# A nanobody at the surface of Acholeplasmataceae thioredoxin

## The starting interface

The target was a thioredoxin from Acholeplasmataceae. Every structure and effect reported here came from computation rather than measurement.

Target sequence: MSNEKQIEDIISKNKNLILIFVKGTNCGVCHAVENRINSTFQNLYPTLDIHYLEIDNSPMFRGQHLIFTIPTLLLFYENVEIHRESRIIDFHRLNKMIKRLI

Starting nanobody: EVQLVESGGGVVQPGGSLRLSCVASRIIVSLNAMAWYRQTPGNQRDWLATITSEGIIQYADSVKGRFTVSRDNAKNTVYLQMNSLRPEDTALYYCRDITLDYWGQGTLVTVSS

This is the structural model for those sequences.
Amino acid sequence: MSNEKQIEDIISKNKNLILIFVKGTNCGVCHAVENRINSTFQNLYPTLDIHYLEIDNSPMFRGQHLIFTIPTLLLFYENVEIHRESRIIDFHRLNKMIKRLI
Amino acid sequence: EVQLVESGGGVVQPGGSLRLSCVASRIIVSLNAMAWYRQTPGNQRDWLATITSEGIIQYADSVKGRFTVSRDNAKNTVYLQMNSLRPEDTALYYCRDITLDYWGQGTLVTVSS
């Protein structure tokens, strides 16, 4: 089972807050944002369900979820997308939303 | 005090159409994910459609192609356009701000011949 199919399965089965980060190889901004997710949210919210997708290996997820650029960060809650941010990630807004829903 | 007020429910024949409105006060509908649910007696509330602040729209399979969610930011209102209505669409319809977990009181839709 491919990673993108596993993530779709998680979204459909996990009603709790899920963070999906869509990134690409050789994307410096993507690496910086990923590092900040790991150093900030994983420490603050150890129960937050965080998953990563490589855009080039995720054509069905990209089409299904309308991913047009990287990085793209998605929040799912109760099996539906409730928020996304692309290119420039607002960690203050994200933190407020995650804190409320976790 | 946050309020979500649904309206537009009523009695309609099978195959008919209705447009539901959800007018919000003390929140801004364009800043959070807004959703529609429905409930029949003795059952849980079923999710129908979501529109996010970014304009991403999702539908439950049971209503895809028949229902359309939209938003009018100037009126602070979310809509549910319901077409090709069936008797099984009879329910109490709710608007929800998913992010803040606020619910409206519901508007009744009855589809009967």
């Amino acid at each position: 089972m491919s990673n993108e199919k596993q993530i779709e399965d998680i979204i459909s089965k996990n009603k709790n807050l899920i963070l999906i980060f869509v990134k690409g190889t050789n994307c410096g901004v993507c690496h910086a944002v990923e590092n900040r997710i790991n150093s900030t949210f994983q420490n603050l919210y150890p129960t937050l369900d965080i998953h990563y997708l490589e855009i080039d290996n995720s054509p069905m997820f990209r089409g299904q979820h309308l991913i047009f650029t990287i990085p793209t960060l998605l929040l799912f809650y109760e099996n539906v997308e409730i928020h996304r941010e692309s290119r420039i990630i607002d960690f203050h807004r994200l933190n407020k939303m995650i804190k409320r829903l976790i | 005090e946050v309020q979500l007020v649904e309206s537009g429910g009523g009695v309609v024949q099978p195959g008919g159409s209705l447009r539901l409105s959800c007018v919000a006060s003390r929140i801004i509908v364009s800043l959070n994910a807004m959703a529609w649910y429905r409930q029949t007696p003795g059952n849980q509330r079923d999710w129908l459609a979501t529109i996010t602040s970014e304009g991403i729209i999702q539908y439950a399979d049971s209503v895809k192609g028949r229902f359309t969610v939209s938003r009018d930011n100037a009126k602070n209102t979310v809509y549910l356009q319901m077409n090709s209505l069936r008797p099984e669409d009879t329910a109490l319809y709710y608007c929800r701000d998913i992010t803040l977990d606020y619910w409206g009181q519901g508007t009744l839709v009855t589809v009967s011949s």

Residues are numbered sequentially along each chain, not by an antibody scheme.

The nanobody lay across a target strand running from Val80 to Arg84. Framework Trp47 rested against Val80, while CDR1's Ala33, CDR2's Thr52 and CDR3's Ile98 gathered around Ile82. Nearby, binder Arg96 formed a salt bridge with Glu78 in a target loop. The CDR1 and CDR3 backbones hydrogen-bonded to a target helix, at Arg93 and Arg100 respectively.

## CDR2 along the strand

Trial 1 combined T52L and Q58K, which were predicted to diminish binding sharply. Binder Thr52 had leaned on target Ile82, and Gln58 had hydrogen-bonded to the backbone of target Glu81. The variant could not be placed reliably, leaving the separate effects of the larger side chain and the new charge unknown.

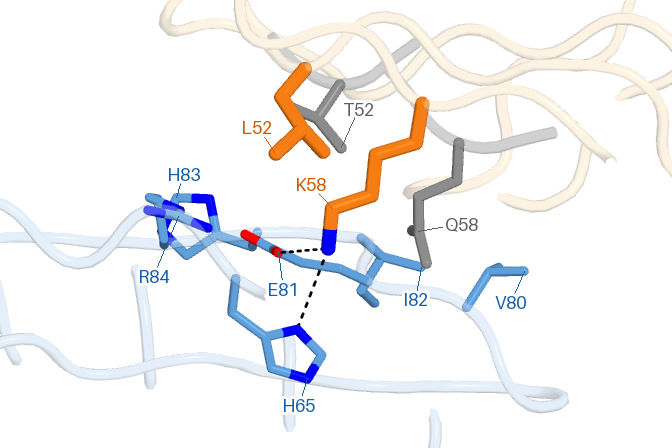
T52L and Q58K near target His65 and Val80 to Arg84, with old side chains gray, new ones orange and target residues blue. Dashes in these pictures mark polar contacts in a single prediction; the text counts only contacts that most of the models share.

In trial 2, I57T alone was predicted to diminish binding greatly. Binder Ile57 had made no consistent contact with the target, yet threonine left the docking uncertain. The contacts did not explain this.

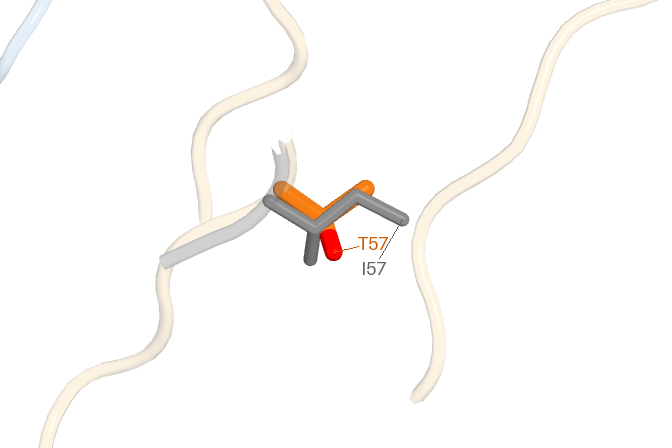
I57T, with no target residue near enough to draw.

## CDR3 and the helix

Trial 3 introduced T99Y and Y102F, and the pair was predicted to boost binding. Binder Tyr99 kept threonine's backbone hydrogen bond to target Arg100 and added packing against Met97, Arg100 and Leu101. An aromatic ring suits such a surface of nonpolar side chains and arginine's long stem. Binder Leu100 stopped packing against that arginine, and Phe102 lost tyrosine's faint touch on it. Tyr99 seemed the likelier contributor, though it was not tested alone. Both changes entered the running best.

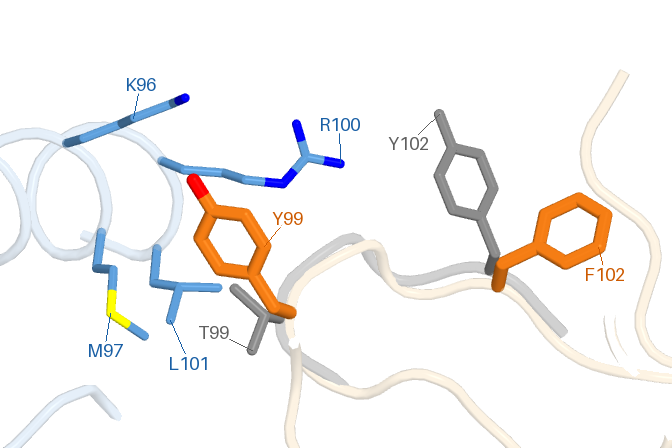
T99Y and Y102F beside target Lys96, Met97, Arg100 and Leu101.

## Around Ile82 and the neighbouring loops

For A33S with R96P, trial 4 predicted greatly diminished binding. Binder Ala33 had sat against target Ile82, and Arg96 had paired with target Glu78. Serine brought polarity to a nonpolar contact, while proline removed the charge and constrained the backbone. Either could explain why no dependable arrangement emerged.

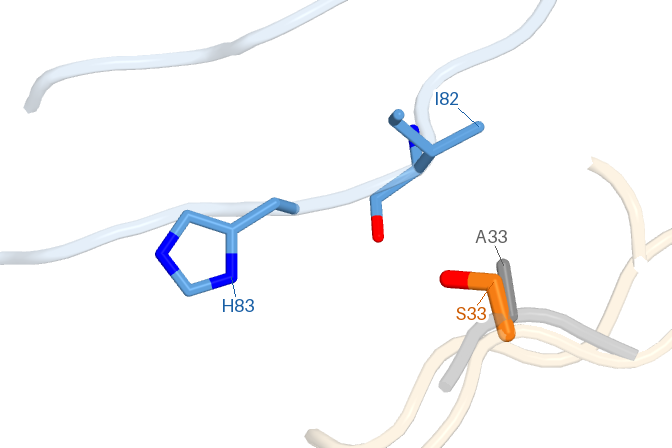
A33S near target Ile82 and His83, with the variant overlaid on the earlier design's pose.

I56F and I98L, in trial 5, were predicted to diminish binding substantially. Binder Ile56 had contacted target Glu81 and Arg84, and Ile98 had nestled against target Tyr77 and Ile82. The variant's placement was unreliable although both replacements were hydrophobic, suggesting that shape mattered at one or both sites.

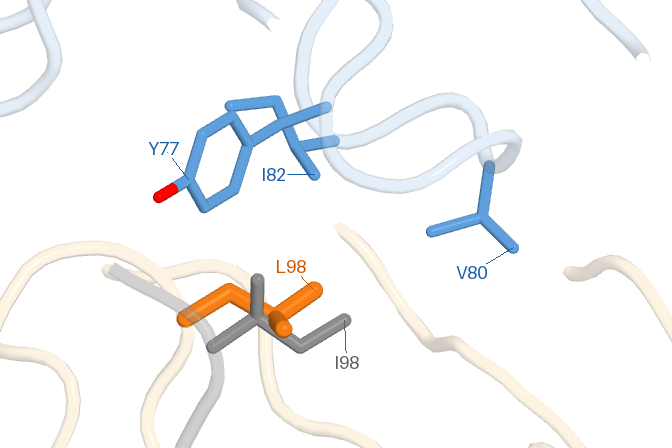
I98L beside target Tyr77, Val80 and Ile82.

Trial 6 paired I56D with Y99L and was predicted to diminish binding severely. No trustworthy complex resulted. Aspartate put a negative charge where binder Ile56 had met target Glu81, and leucine removed the ring that had covered target Met97, Arg100 and Leu101. Either might have been costly.

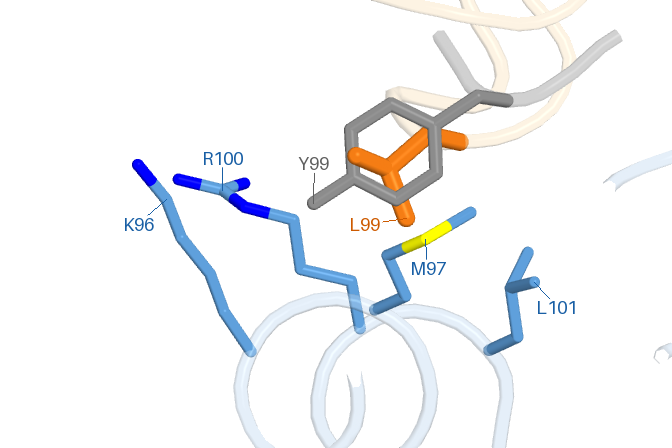
Y99L near target Lys96, Met97, Arg100 and Leu101.

With T50N and L100W in trial 7, predicted binding diminished steeply. Binder Thr50 had only grazed target Val80 and Glu81, and Leu100 had bonded to target Arg100 through its backbone. Those sparse contacts gave no clear reason why the docking became uncertain.

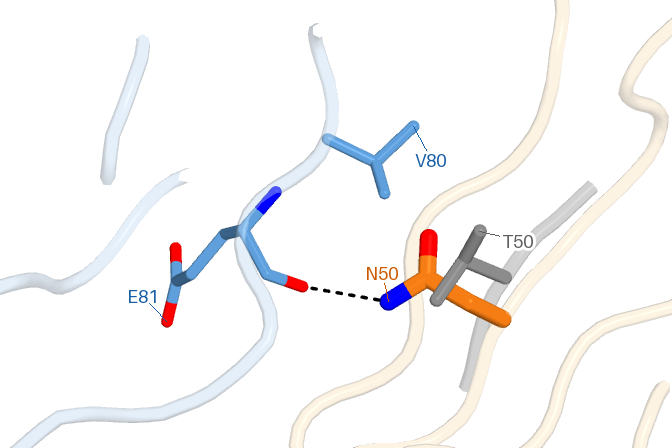
T50N beside target Val80 and Glu81.

## CDR1 and Arg93

The single change of trial 8, L31S, was predicted to boost binding. Binder residue 31 made a backbone hydrogen bond to target Arg93 both before and after, so the contacts did not account for the gain. A small polar residue may simply have suited a position where leucine had no packing partner on the target. Ser31 joined the running best.

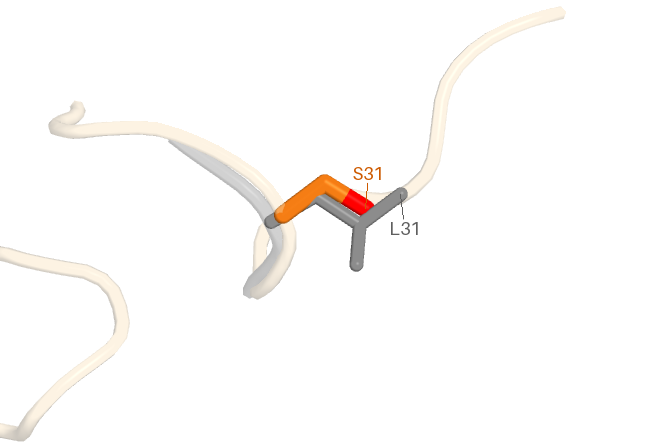
L31S, with no target residue within drawing range.

## CDR2 between the strand and His65

Trial 9 made T52L together with Q58L, a combination predicted to boost binding. Binder Leu52 extended threonine's contact with target Ile82 to include Glu81 and Arg84. Leu58 exchanged glutamine's hydrogen bond for packing against target His65, Leu66 and Glu81. Binder Glu54 lost its hydrogen bond to target His83 but also escaped the like charge of Glu81, and binder Ile56 no longer touched that glutamate.

Broader nonpolar coverage and less repulsion plausibly outweighed the lost bonds. Since T52L also appeared in trial 1, the comparison pointed to leucine suiting position 58 better than lysine, although other residues had changed in between. Both leucines were carried forward.

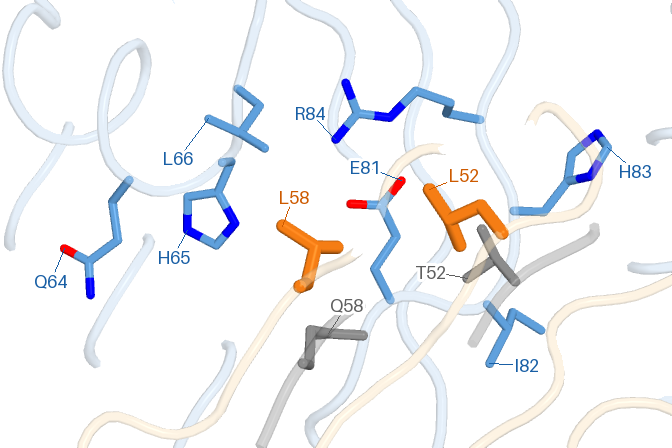
T52L and Q58L among target Gln64 to Leu66 and Glu81 to Arg84.

## The CDR3 backbone at Arg100

In trial 10, L100G was predicted to diminish binding. Binder Leu100's backbone hydrogen bond to target Arg100 dwindled to a glancing contact, and Ser31's bond to target Arg93 also disappeared. Glycine's flexibility may have loosened the backbone's fit against the helix.

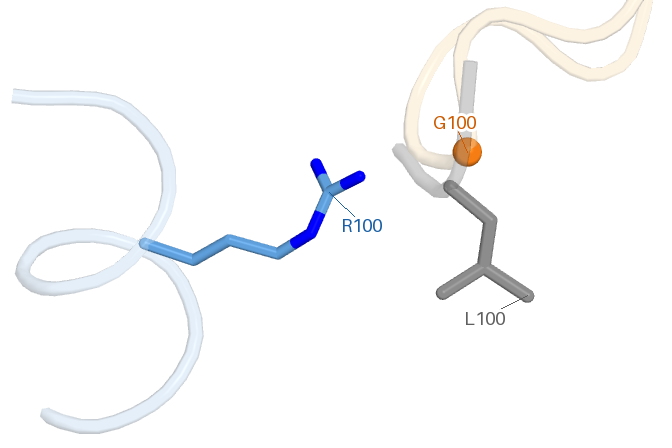
L100G next to target Arg100.

## Contacts across the strand and helix

A33Y and I56T were predicted to diminish binding drastically in trial 11. Tyrosine may have crowded the spot where binder Ala33 met target Ile82. Threonine also offered less nonpolar surface than Ile56, which by then lay against target Leu66 and Arg84. With no credible docking, the two effects could not be separated.

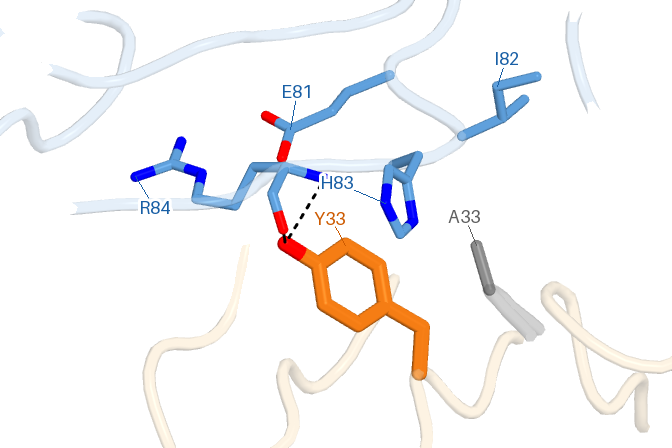
A33Y beside target Glu81, Ile82, His83 and Arg84.

Trial 12, R96K with Y99K, gave strongly diminished predicted binding. The complex was poorly defined. Lysine preserved binder Arg96's charge, though perhaps not its geometry toward target Glu78. At position 99, it replaced the ring with a positive charge near target Lys96 and Arg100, where repulsion was plausible.

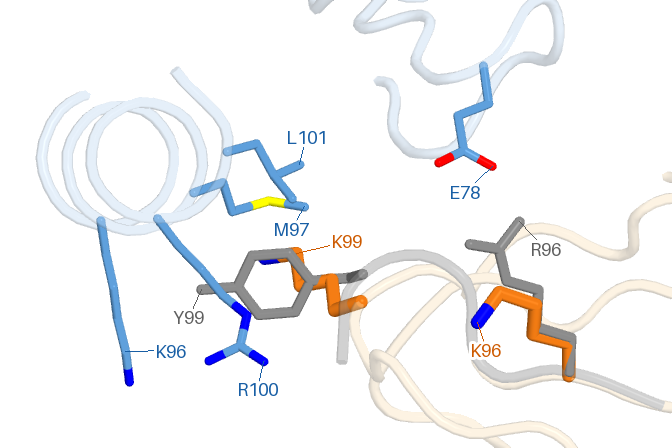
R96K and Y99K, overlaid on the earlier design's pose, with target Glu78, Lys96, Met97, Arg100 and Leu101.

L52Q, alone in trial 13, was predicted to diminish binding heavily. Binder Leu52 had covered target Ile82 and parts of Glu81 and Arg84, whereas the glutamine variant found no convincing position. A polar amide probably fitted poorly over the isoleucine, despite the charged residues on either side.

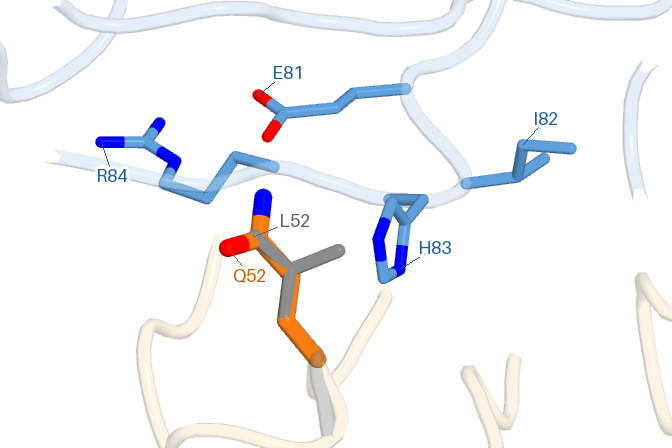
L52Q near target Glu81 to Arg84, superimposed on the earlier design's pose.

Trial 14 brought T50I and Y99F, for which binding was predicted to diminish greatly. Binder Thr50 had just brushed target Glu81, and Tyr99 had lain along the helix. Phenylalanine kept the ring, so the unreliable docking might have reflected the missing hydroxyl, extra bulk at position 50, or both.

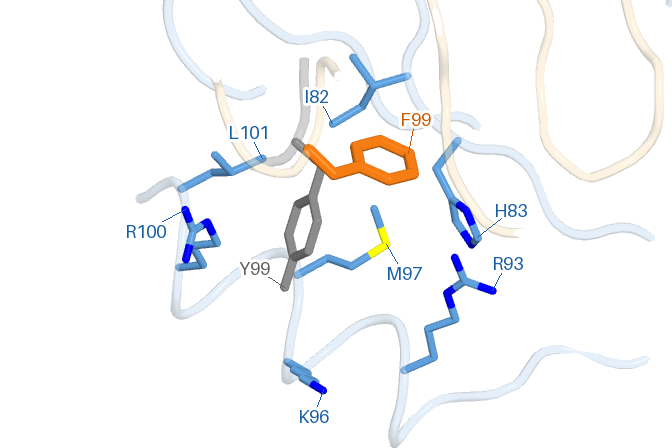
Y99F, overlaid on the earlier design's pose, with target Ile82, His83, Arg93, Lys96, Met97, Arg100 and Leu101.

Together, S53P and L100M were predicted to diminish binding sharply in trial 15. Binder Ser53 had no lasting target contact, and Leu100 had contributed its backbone bond to target Arg100. Proline may have distorted CDR2, but the contacts did not show why the placement became doubtful.

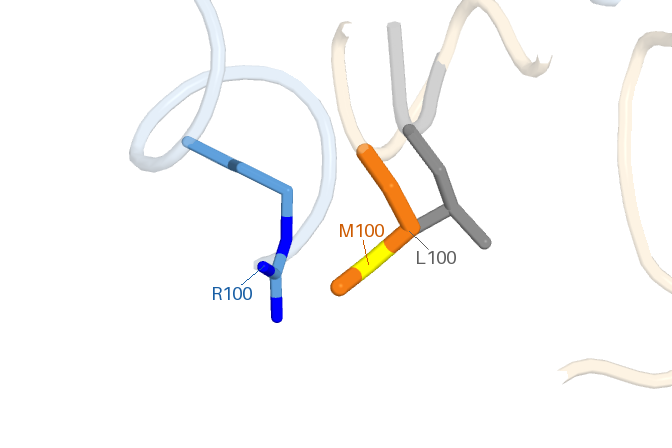
L100M beside target Arg100.

In trial 16, I56Q was predicted to diminish binding by a large margin. Binder Gln56 still touched target Leu66 and replaced isoleucine's packing against Arg84 with a hydrogen bond. However, binder Leu58 lost its contacts with target His65 and Leu66. The new bond apparently could not compensate for the disrupted nonpolar cluster.

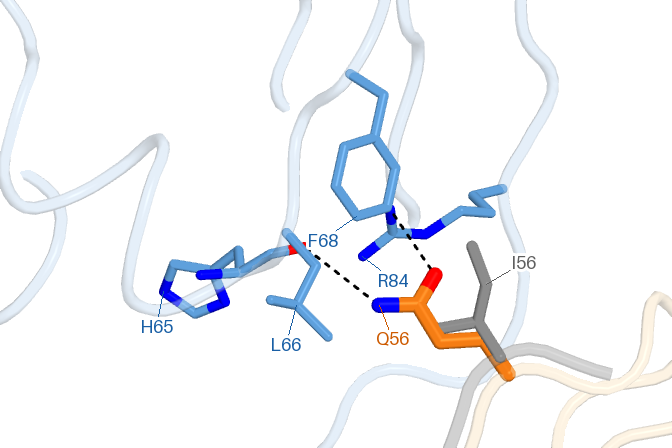
I56Q among target His65, Leu66, Phe68 and Arg84.

## The whole interface

The overall best was the design from trial 9, carrying L31S, T52L, Q58L, T99Y and Y102F. Its interface was modelled with confidence, and it was predicted to boost binding greatly over the start.

Final nanobody: EVQLVESGGGVVQPGGSLRLSCVASRIIVSSNAMAWYRQTPGNQRDWLATILSEGIILYADSVKGRFTVSRDNAKNTVYLQMNSLRPEDTALYYCRDIYLDFWGQGTLVTVSS

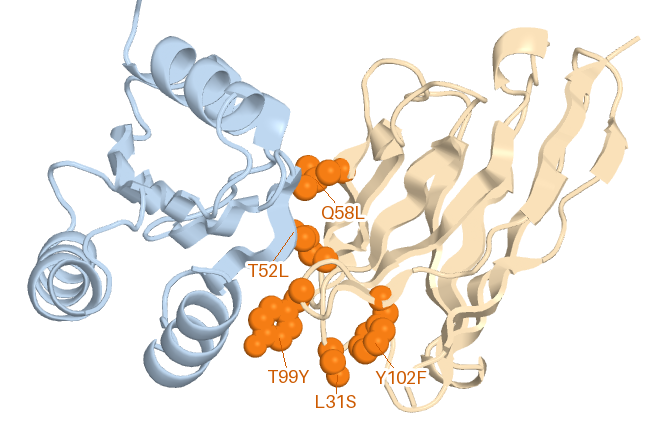
The final complex, with the target pale blue, the binder pale orange and side chains differing from the start as orange spheres.

The predictions favored nonpolar coverage of the target strand and its surroundings. Binder Ala33, Leu52 and Ile98 enclosed target Ile82, and Trp47 covered Val80. Binder Ile56 and Leu58 shared target Leu66, reaching Arg84 and His65 respectively. Aliphatic side chains suited positions 52, 56 and 58, even beside charged target residues.

At the target helix, the favored arrangement was binder Tyr99 against Met97, Arg100 and Leu101, with backbone hydrogen bonds from Ser31 to target Arg93 and from Tyr99 and Leu100 to target Arg100. Binder Arg96 supplied the salt bridge to target Glu78. Ala33, Arg96, Ile98 and Tyr99 were replaced only in paired changes, so their individual requirements remained tentative.

The clearest things to avoid, according to the predictions, were glutamine at binder position 52 or 56, glycine at 100, and threonine at 57, even though that last position made no consistent contact with the target.